The target is a PAAR domain-containing protein.

Target sequence: MPAPIRLGDPTTGGGRVISARLGNFATIDGKPVVVRGDRANCQRHHGIFAFLEADDSSTFDDLGIVLQGHRLACGCHALSTLGASFDVTPTAPHAGGVAVAACGRPAV

Starting nanobody, numbered sequentially along the chain: QVQLVESGGGLVQPGRSLRLSCAASGYDDDFTQMAWYRQAPGKQRELVASILTSGSTKYADSVKGRFTISRDNGKNTVYLQMNSLKPEDTAVYYCNVNAEGYWGQGTQVTVSS

In silico complex, binder last:
Amino acid sequence: MPAPIRLGDPTTGGGRVISARLGNFATIDGKPVVVRGDRANCQRHHGIFAFLEADDSSTFDDLGIVLQGHRLACGCHALSTLGASFDVTPTAPHAGGVAVAACGRPAV
Amino acid sequence: QVQLVESGGGLVQPGRSLRLSCAASGYDDDFTQMAWYRQAPGKQRELVASILTSGSTKYADSVKGRFTISRDNGKNTVYLQMNSLKPEDTAVYYCNVNAEGYWGQGTQVTVSS
């Protein structure tokens, strides 16, 4: 199961997640998880975009939890800091360069 | 963007009560969580209480049993009933929606003899 996205997580578009509408009602390690409809800013696409994808089998209050790889309306996705917490080394390049191809272009 | 207007603050003696209100407007997303935060001088802003549209609530340990959060979903308004006020409750109180980074001017609560 891909790692959940949390408030403040970075995006492949150079932005960060800026909303978590469940707030402190759904947290992992003290940070709120993110659900469908929550938003991130995106430097690449010059705007604020909603998450259109989420895991509908993992819900809180009928809202699907956004996991790593789930896309924003701009085509970018957020990068979970939970996945990085198992690796004590500096953050590795995300998705081996594939993340740049996914941002701004919907995966086919 | 969203406008948040807090009101109901004031200067009161210890043991007294205040009721805060916050109206949210201009927001065209769902107001799933509404919350109250406070910030005393020289301290970080801290969560006081939060409430979902379902009516589910959470409170900071320091205010449990004294403060009650409520909301009117039809008016996008959140309230904080603050009973048995203590000097350590002195702060500027802010409301917030969906844990976003937008804040109003806040309302000052001062509890002093």

All structures and binding outcomes described here are computed predictions, not measurements.

## Trial 1

With Asp29Glu + Ser50Thr + Leu52Phe, predicted affinity decreases sharply from the starting design, which is the first reference. In that design, binder Asp29 in CDR1 forms salt bridges with target Arg21 and Arg39. In CDR2, Ser50 hydrogen-bonds to target Asn24, and both Ser50 and Leu52 rest against target Phe25. The variant cannot be placed reliably, so the three effects remain unresolved.

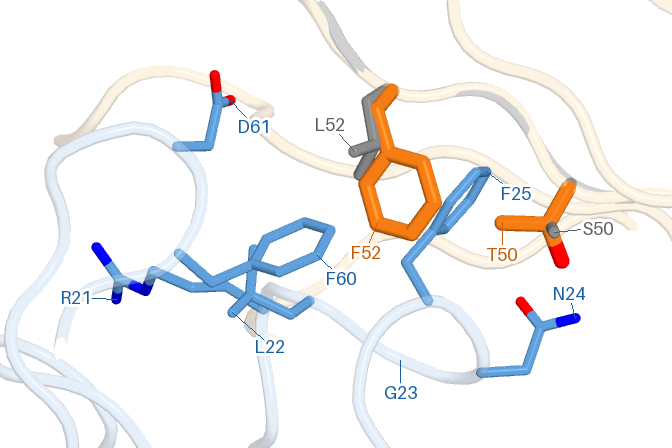
Leu52Phe and Ser50Thr overlaid on the reference pose, with old side chains in gray, new ones in orange and target residues, including Asn24 and Phe25, in blue. Dashes in these pictures mark polar contacts in a single prediction; the discussion ignores those that don't recur across predictions.

## Trial 2

Ser50Ile alone causes a large predicted loss and leaves the binding geometry uncertain. Isoleucine lacks the hydroxyl that bonds to target Asn24, and its branched side chain may crowd target Phe25.

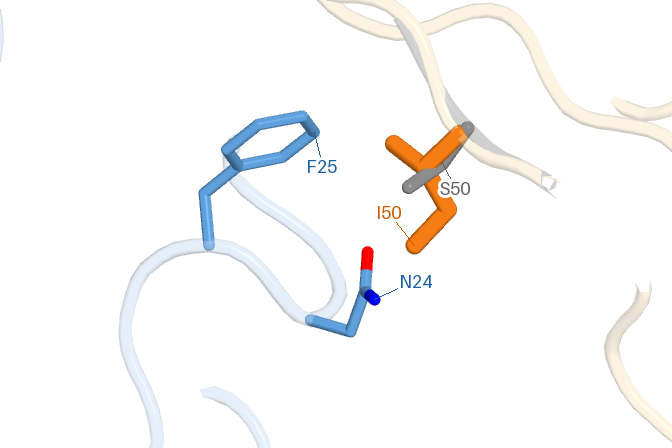
Ser50Ile overlaid on the reference pose beside target Asn24 and Phe25.

## Trial 3

Asp29Thr + Leu52Ile is predicted to diminish binding. Neutral threonine cannot keep the salt bridges to target Arg21 and Arg39, and isoleucine presents a different shape to target Phe25. With no dependable model of the complex, it is unclear which change matters.

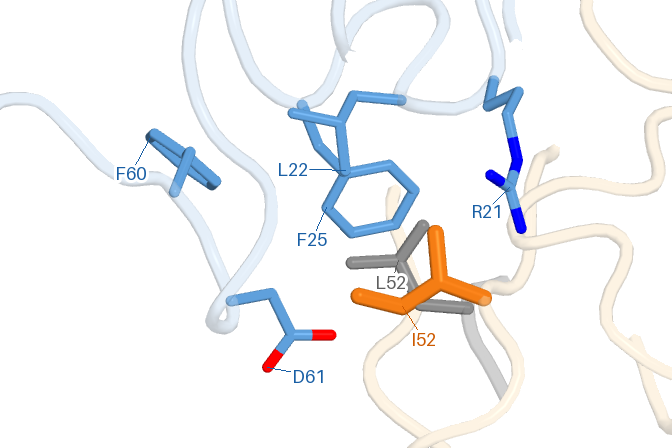
Leu52Ile near target Leu22 and Phe25.

## Trial 4

Asp29Ser + Thr32Gly + Ser56Arg gives a predicted gain and becomes the reference. Where binder Ser56 touched target Phe25, Arg56 lies against target Phe60 and forms a salt bridge with target Asp61. Arginine's long chain and charged tip suit an aromatic ring next to an acid.

In CDR1, position 29 gives up both salt bridges and Gly32 only grazes target Arg21, while binder Tyr27 gains contact with target Arg39. Binder Gln33 loses its hydrogen bond to the backbone of target Gly23, and binder Ala99 leaves target Ala20. The arginine may outweigh these losses, but its contribution is not isolated.

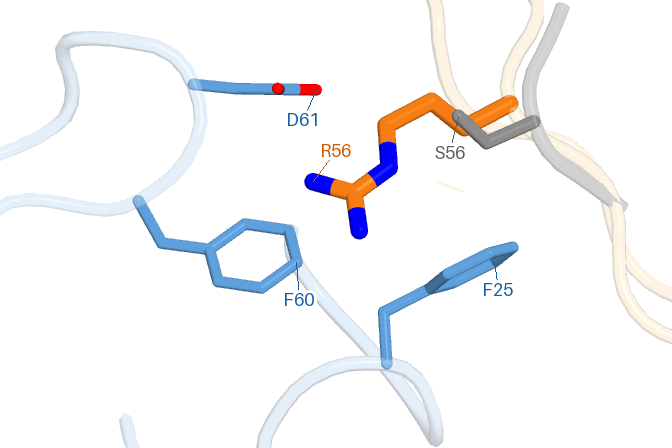
Ser56Arg with target Phe25, Phe60 and Asp61.

## Trial 5

The modelled interface deteriorates badly with Gly32Ile + Thr53Ser + Arg56Ser. Binder Ser56 returns to target Phe25, giving up target Phe60 and Asp61. Binder Ile32 leans on target Arg21, position 53 still has no lasting contact, and binder Gln33 loses its hydrogen bond to the backbone of target Asn24. Removing the salt bridge is a plausible cause, though the added bulk at position 32 could contribute.

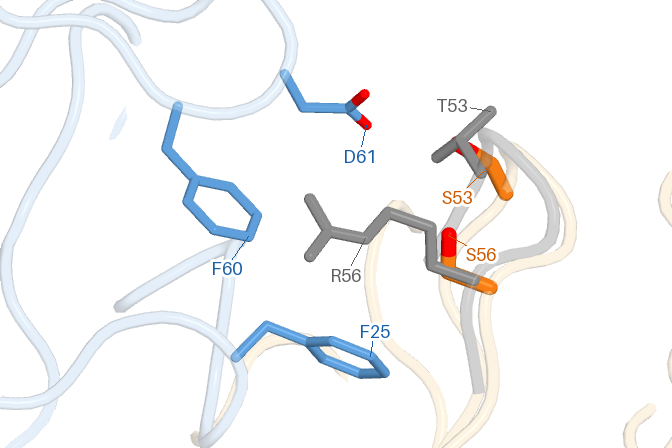
Arg56Ser and Thr53Ser with target Phe25, Phe60 and Asp61.

## Trial 6

Ser50Asp lowers predicted affinity. Aspartate keeps the contact with target Phe25 but not the hydrogen bond to target Asn24. Binder Gln33 also loses its bond to the backbone of Asn24 and its packing against Phe25. Polarity alone seems insufficient here: serine is smaller, uncharged and able to donate a hydrogen bond.

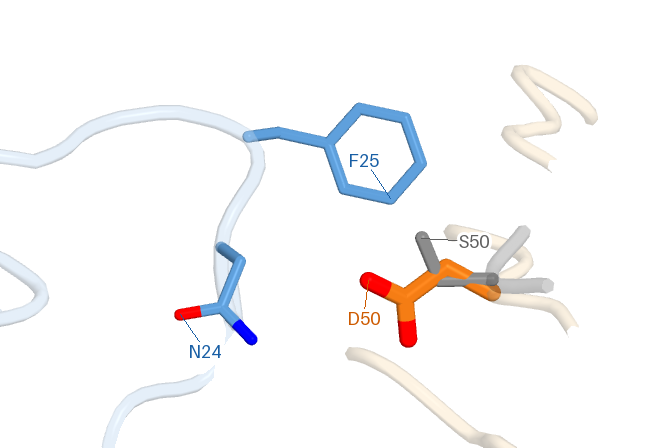
Ser50Asp beside target Asn24 and Phe25.

## Trial 7

Ser50Phe + Glu100Asp brings a steep predicted loss, with no trustworthy arrangement of the two proteins. Phenylalanine replaces the small hydroxyl beside target Asn24 with a bulky ring. In CDR3, the reference's Glu100 touches target Ser19 and forms a salt bridge with target Arg39, which the shorter aspartate may struggle to reach.

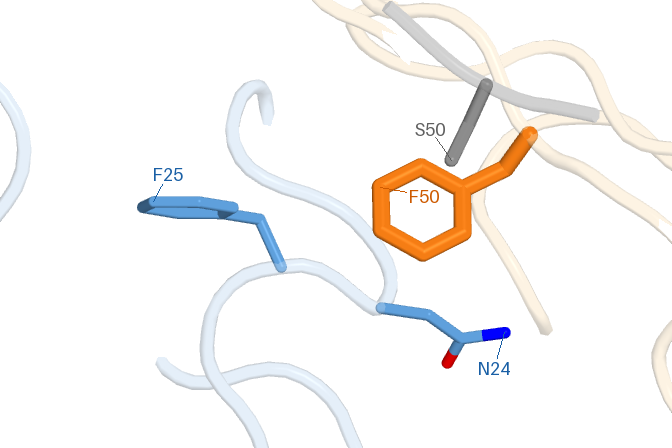
Ser50Phe beside target Asn24 and Phe25.

## Trial 8

With Gln33Gly + Arg56Thr + Glu100Asp, predicted affinity falls greatly. In the reference, binder Gln33 makes a backbone-to-backbone hydrogen bond with target Arg21 and lies along target Gly23, Asn24 and Phe25. Glycine removes that side chain, threonine removes the charge facing target Asp61, and aspartate shortens the acid facing target Arg39. Any of these could matter, and the variant's own contacts are too uncertain to read.

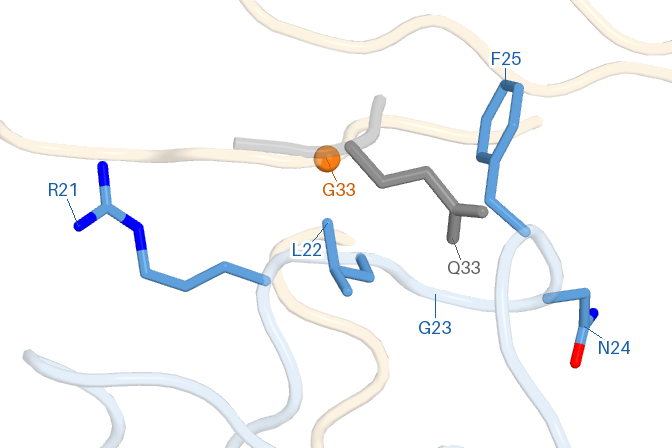
Gln33Gly along the target loop from Arg21 to Phe25.

## Trial 9

Ser54Gly + Lys58Val is predicted to diminish binding severely, and no clear binding mode emerges. In the reference, binder Ser54 hydrogen-bonds to target Asp61, while binder Lys58 bonds to the backbone of target Asn24 and flanks target Phe25. Neither replacement has a side chain that can hydrogen-bond, which may account for the loss.

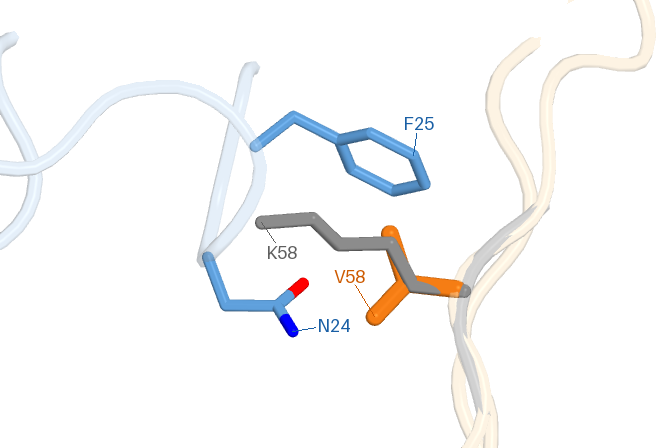
Lys58Val overlaid on the reference pose beside target Asn24 and Phe25.

## Trial 10

Thr57Ile increases predicted affinity and is carried into the reference. Both side chains only brush target Phe25, so direct contact does not explain the gain. The neighboring binder Arg56 adds packing against target Asp61, which suggests an indirect effect on how CDR2 sits.

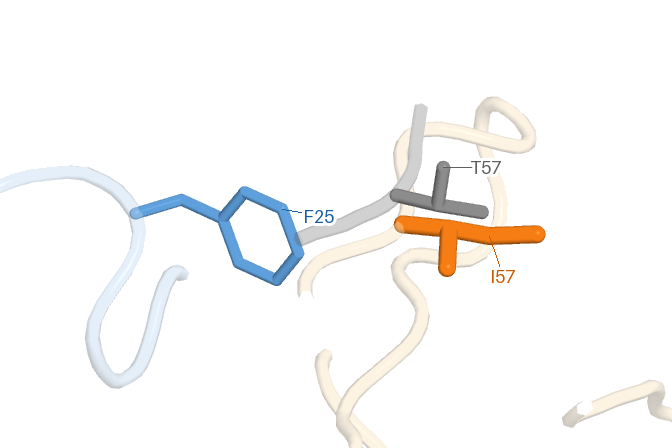
Thr57Ile near target Phe25.

## Trial 11

Ile51Leu + Leu52Phe + Asn98Asp produces a large predicted loss. In the reference, binder Ile51 hardly meets the target, Leu52 fits against target Leu22 and Phe25, and binder Asn98 pairs its backbone with target Ala20 while touching target Arg21. An acid near that arginine might look attractive, yet the variant has no reliable placement. Leu52Phe also features in the loss in trial 1, so crowding by the ring is possible but unproven.

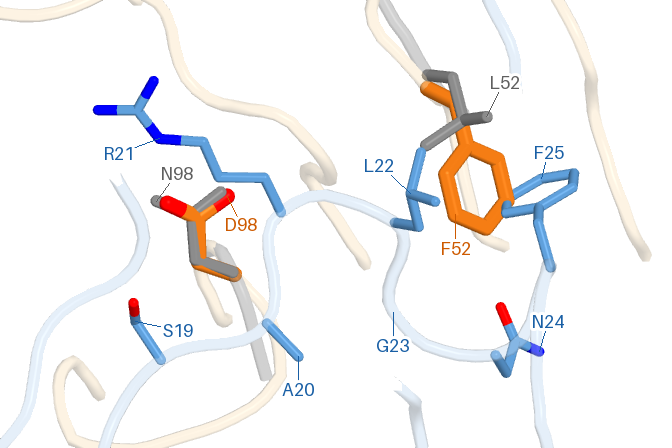
Leu52Phe and Asn98Asp overlaid on the reference pose along target Ser19 to Phe25.

## Trial 12

The modelled interface improves with Asp30Tyr + Gln33Tyr, and both substitutions join the reference. Binder Tyr30 rests on target Arg21, which the aspartate scarcely reached. Binder Tyr33 keeps the backbone bond to Arg21 and exchanges glutamine's hydrogen bond to target Asn24 for packing across target Leu22, Gly23, Asn24 and Phe25. Broad aromatic faces appear to suit this loop, although neither tyrosine is tested alone.

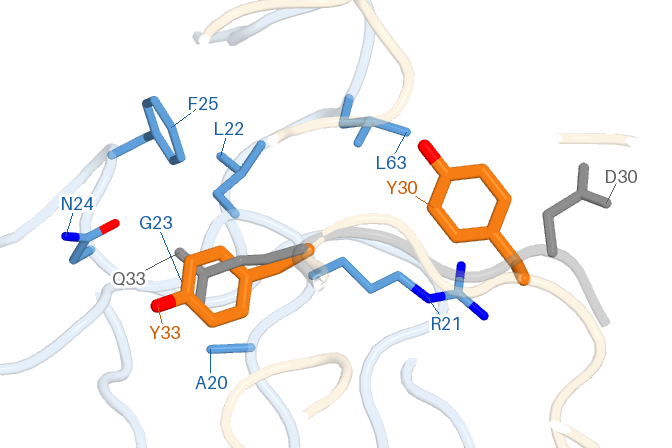
Gln33Tyr and Asp30Tyr with target Ala20 to Phe25 and Leu63.

## Trial 13

Tyr30Asp + Tyr33Leu + Glu100Asp sharply decreases predicted affinity. Binder Leu33 keeps the backbone bond but no longer covers target Leu22 or Asn24. Binder Asp100 loses target Ser19 and the salt bridge to target Arg39, and merely skims target Ile18. Binder Asp30 gains a salt bridge to target Arg21, and framework Leu47 meets target Asn24, but these additions apparently do not compensate.

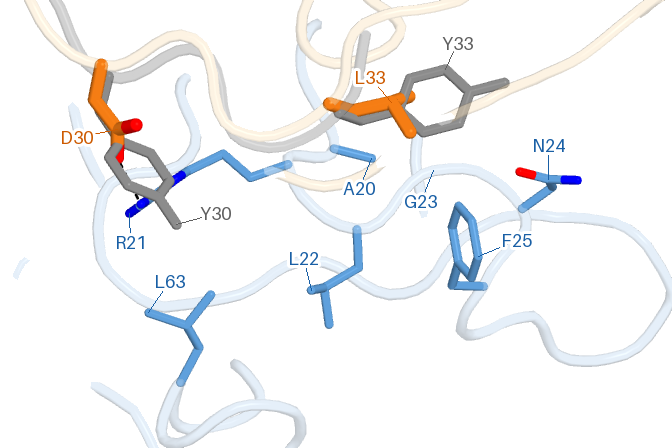
Tyr33Leu and Tyr30Asp with target Ala20 to Phe25 and Leu63.

## Trial 14

Gly32Arg + Glu100Asp leads to a heavy predicted loss and a poorly defined complex. A large positive side chain at binder position 32 could crowd or repel target Arg21. The shortened acid facing target Arg39 is another possible cause.

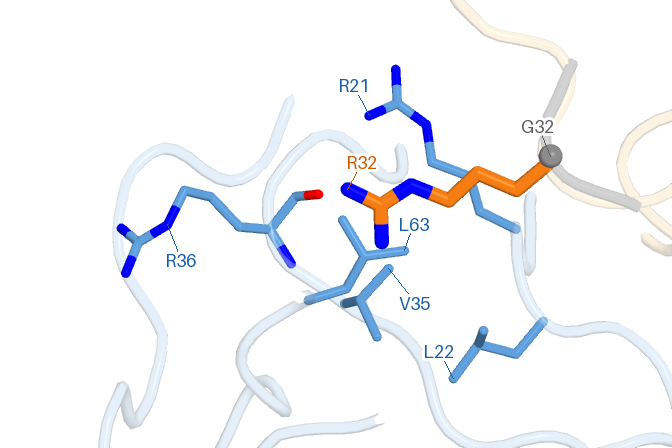
Gly32Arg overlaid on the reference pose near target Arg21, Leu22, Val35, Arg36 and Leu63.

## Trial 15

Gly101Pro leaves predicted affinity essentially unchanged, and the reference keeps glycine. Binder Gly101 has no persistent contact, and proline only just reaches target Ile18. This position at the edge of the interface seems to tolerate a stiffer backbone without benefiting from it.

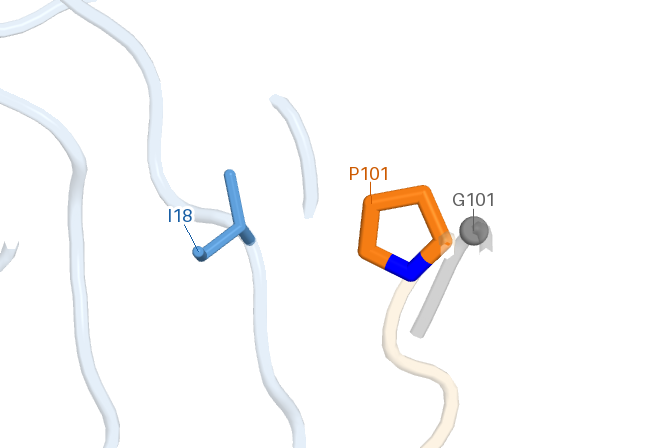
Gly101Pro near target Ile18.

## Trial 16

With Ser54Phe, the modelled interface deteriorates greatly. Serine touches and hydrogen-bonds to target Asp61, whereas phenylalanine finds no stable partner. Binder Ser50 also loses its bond to target Asn24. A small hydroxyl suits the carboxylate, and the ring probably disturbs the fit of CDR2 beyond its own position.

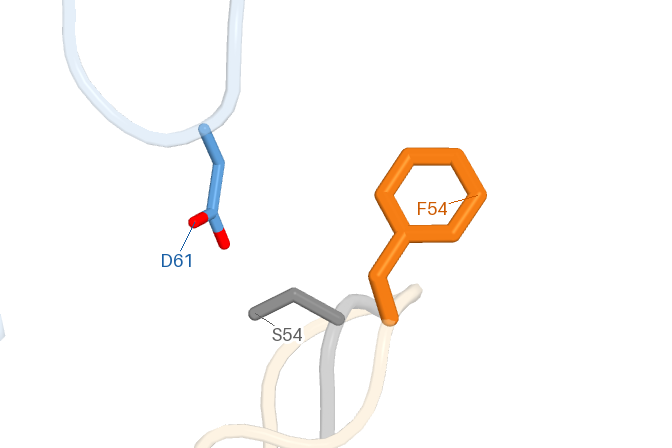
Ser54Phe near target Asp61.

## Trial 17

Leu52Tyr + Asn98Ala + Tyr102Lys is predicted to diminish binding strongly. Tyrosine adds bulk against target Leu22 and Phe25, alanine trims the residue lying on target Arg21, and lysine replaces a ring in marginal contact with target Ile48. The variant's position on the target is too uncertain to distinguish these effects.

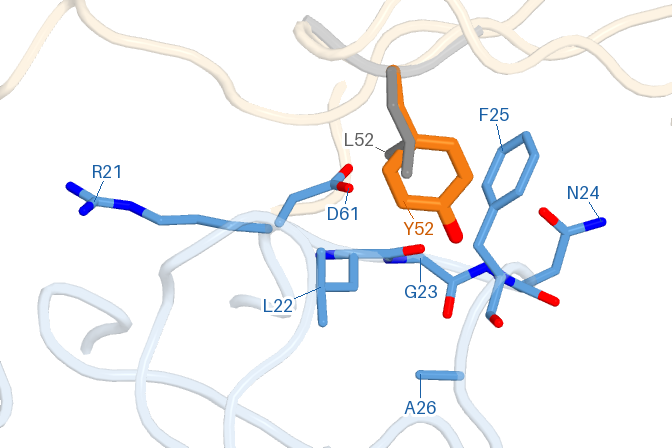
Leu52Tyr overlaid on the reference pose near target Arg21 to Ala26 and Asp61.

## Trial 18

Tyr30Arg + Leu52Ile results in a large predicted loss, without a credible bound orientation. Binder Arg30 would put a like charge beside target Arg21. Isoleucine branches closer to the backbone than leucine and may fit target Leu22 and Phe25 less well, though, as in trial 3, it is not the only change.

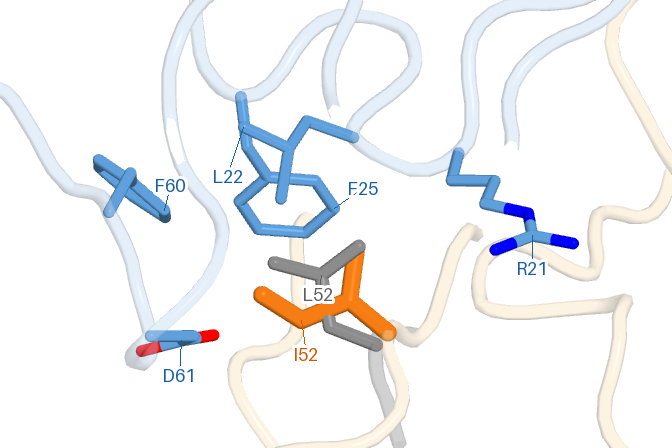
Leu52Ile overlaid on the reference pose near target Leu22 and Phe25.

## The resulting design

The best design is the reference from trial 12, carrying Asp29Ser + Asp30Tyr + Thr32Gly + Gln33Tyr + Ser56Arg + Thr57Ile. Its predicted binding is far better than that of the starting nanobody, and its interface is modelled with confidence.

Final sequence: QVQLVESGGGLVQPGRSLRLSCAASGYDSYFGYMAWYRQAPGKQRELVASILTSGRIKYADSVKGRFTISRDNGKNTVYLQMNSLKPEDTAVYYCNVNAEGYWGQGTQVTVSS

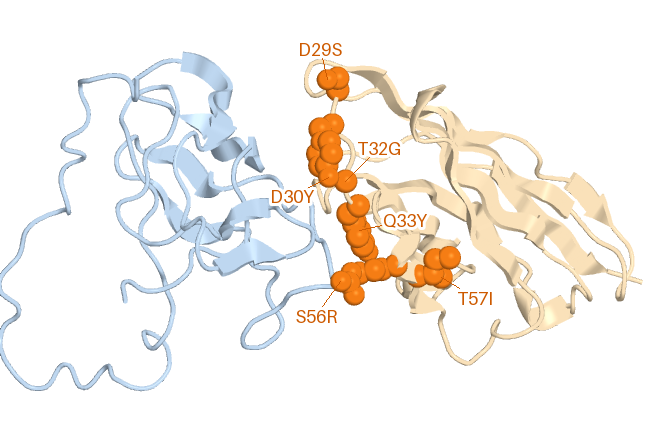
The whole final complex, with the target in pale blue, the binder in pale orange and side chains that differ from the start as orange spheres.

## What the predictions favor

Along the target loop from Ala20 to Phe25, the predictions favor broad packing supported by hydrogen bonds. On the binder, this means tyrosines at 30 and 33, backbone bonds from 33 and 98, a small serine at 50, leucine at 52 and lysine at 58.

Charged target residues flank this loop. At target Asp61 and neighboring Phe60, the favored binder offers a hydroxyl at 54 and arginine at 56, with isoleucine at 57 perhaps helping indirectly. Target Arg39 meets binder Tyr27 and the acids Asp28 and Glu100, and Asp28 also pairs with target Arg21.

The clearest changes to avoid are a larger or charged side chain at binder position 50 and a bulky ring at 54. Replacing Leu52, shortening Glu100 and placing arginine near target Arg21 also consistently accompany predicted losses, although only in combination with other substitutions.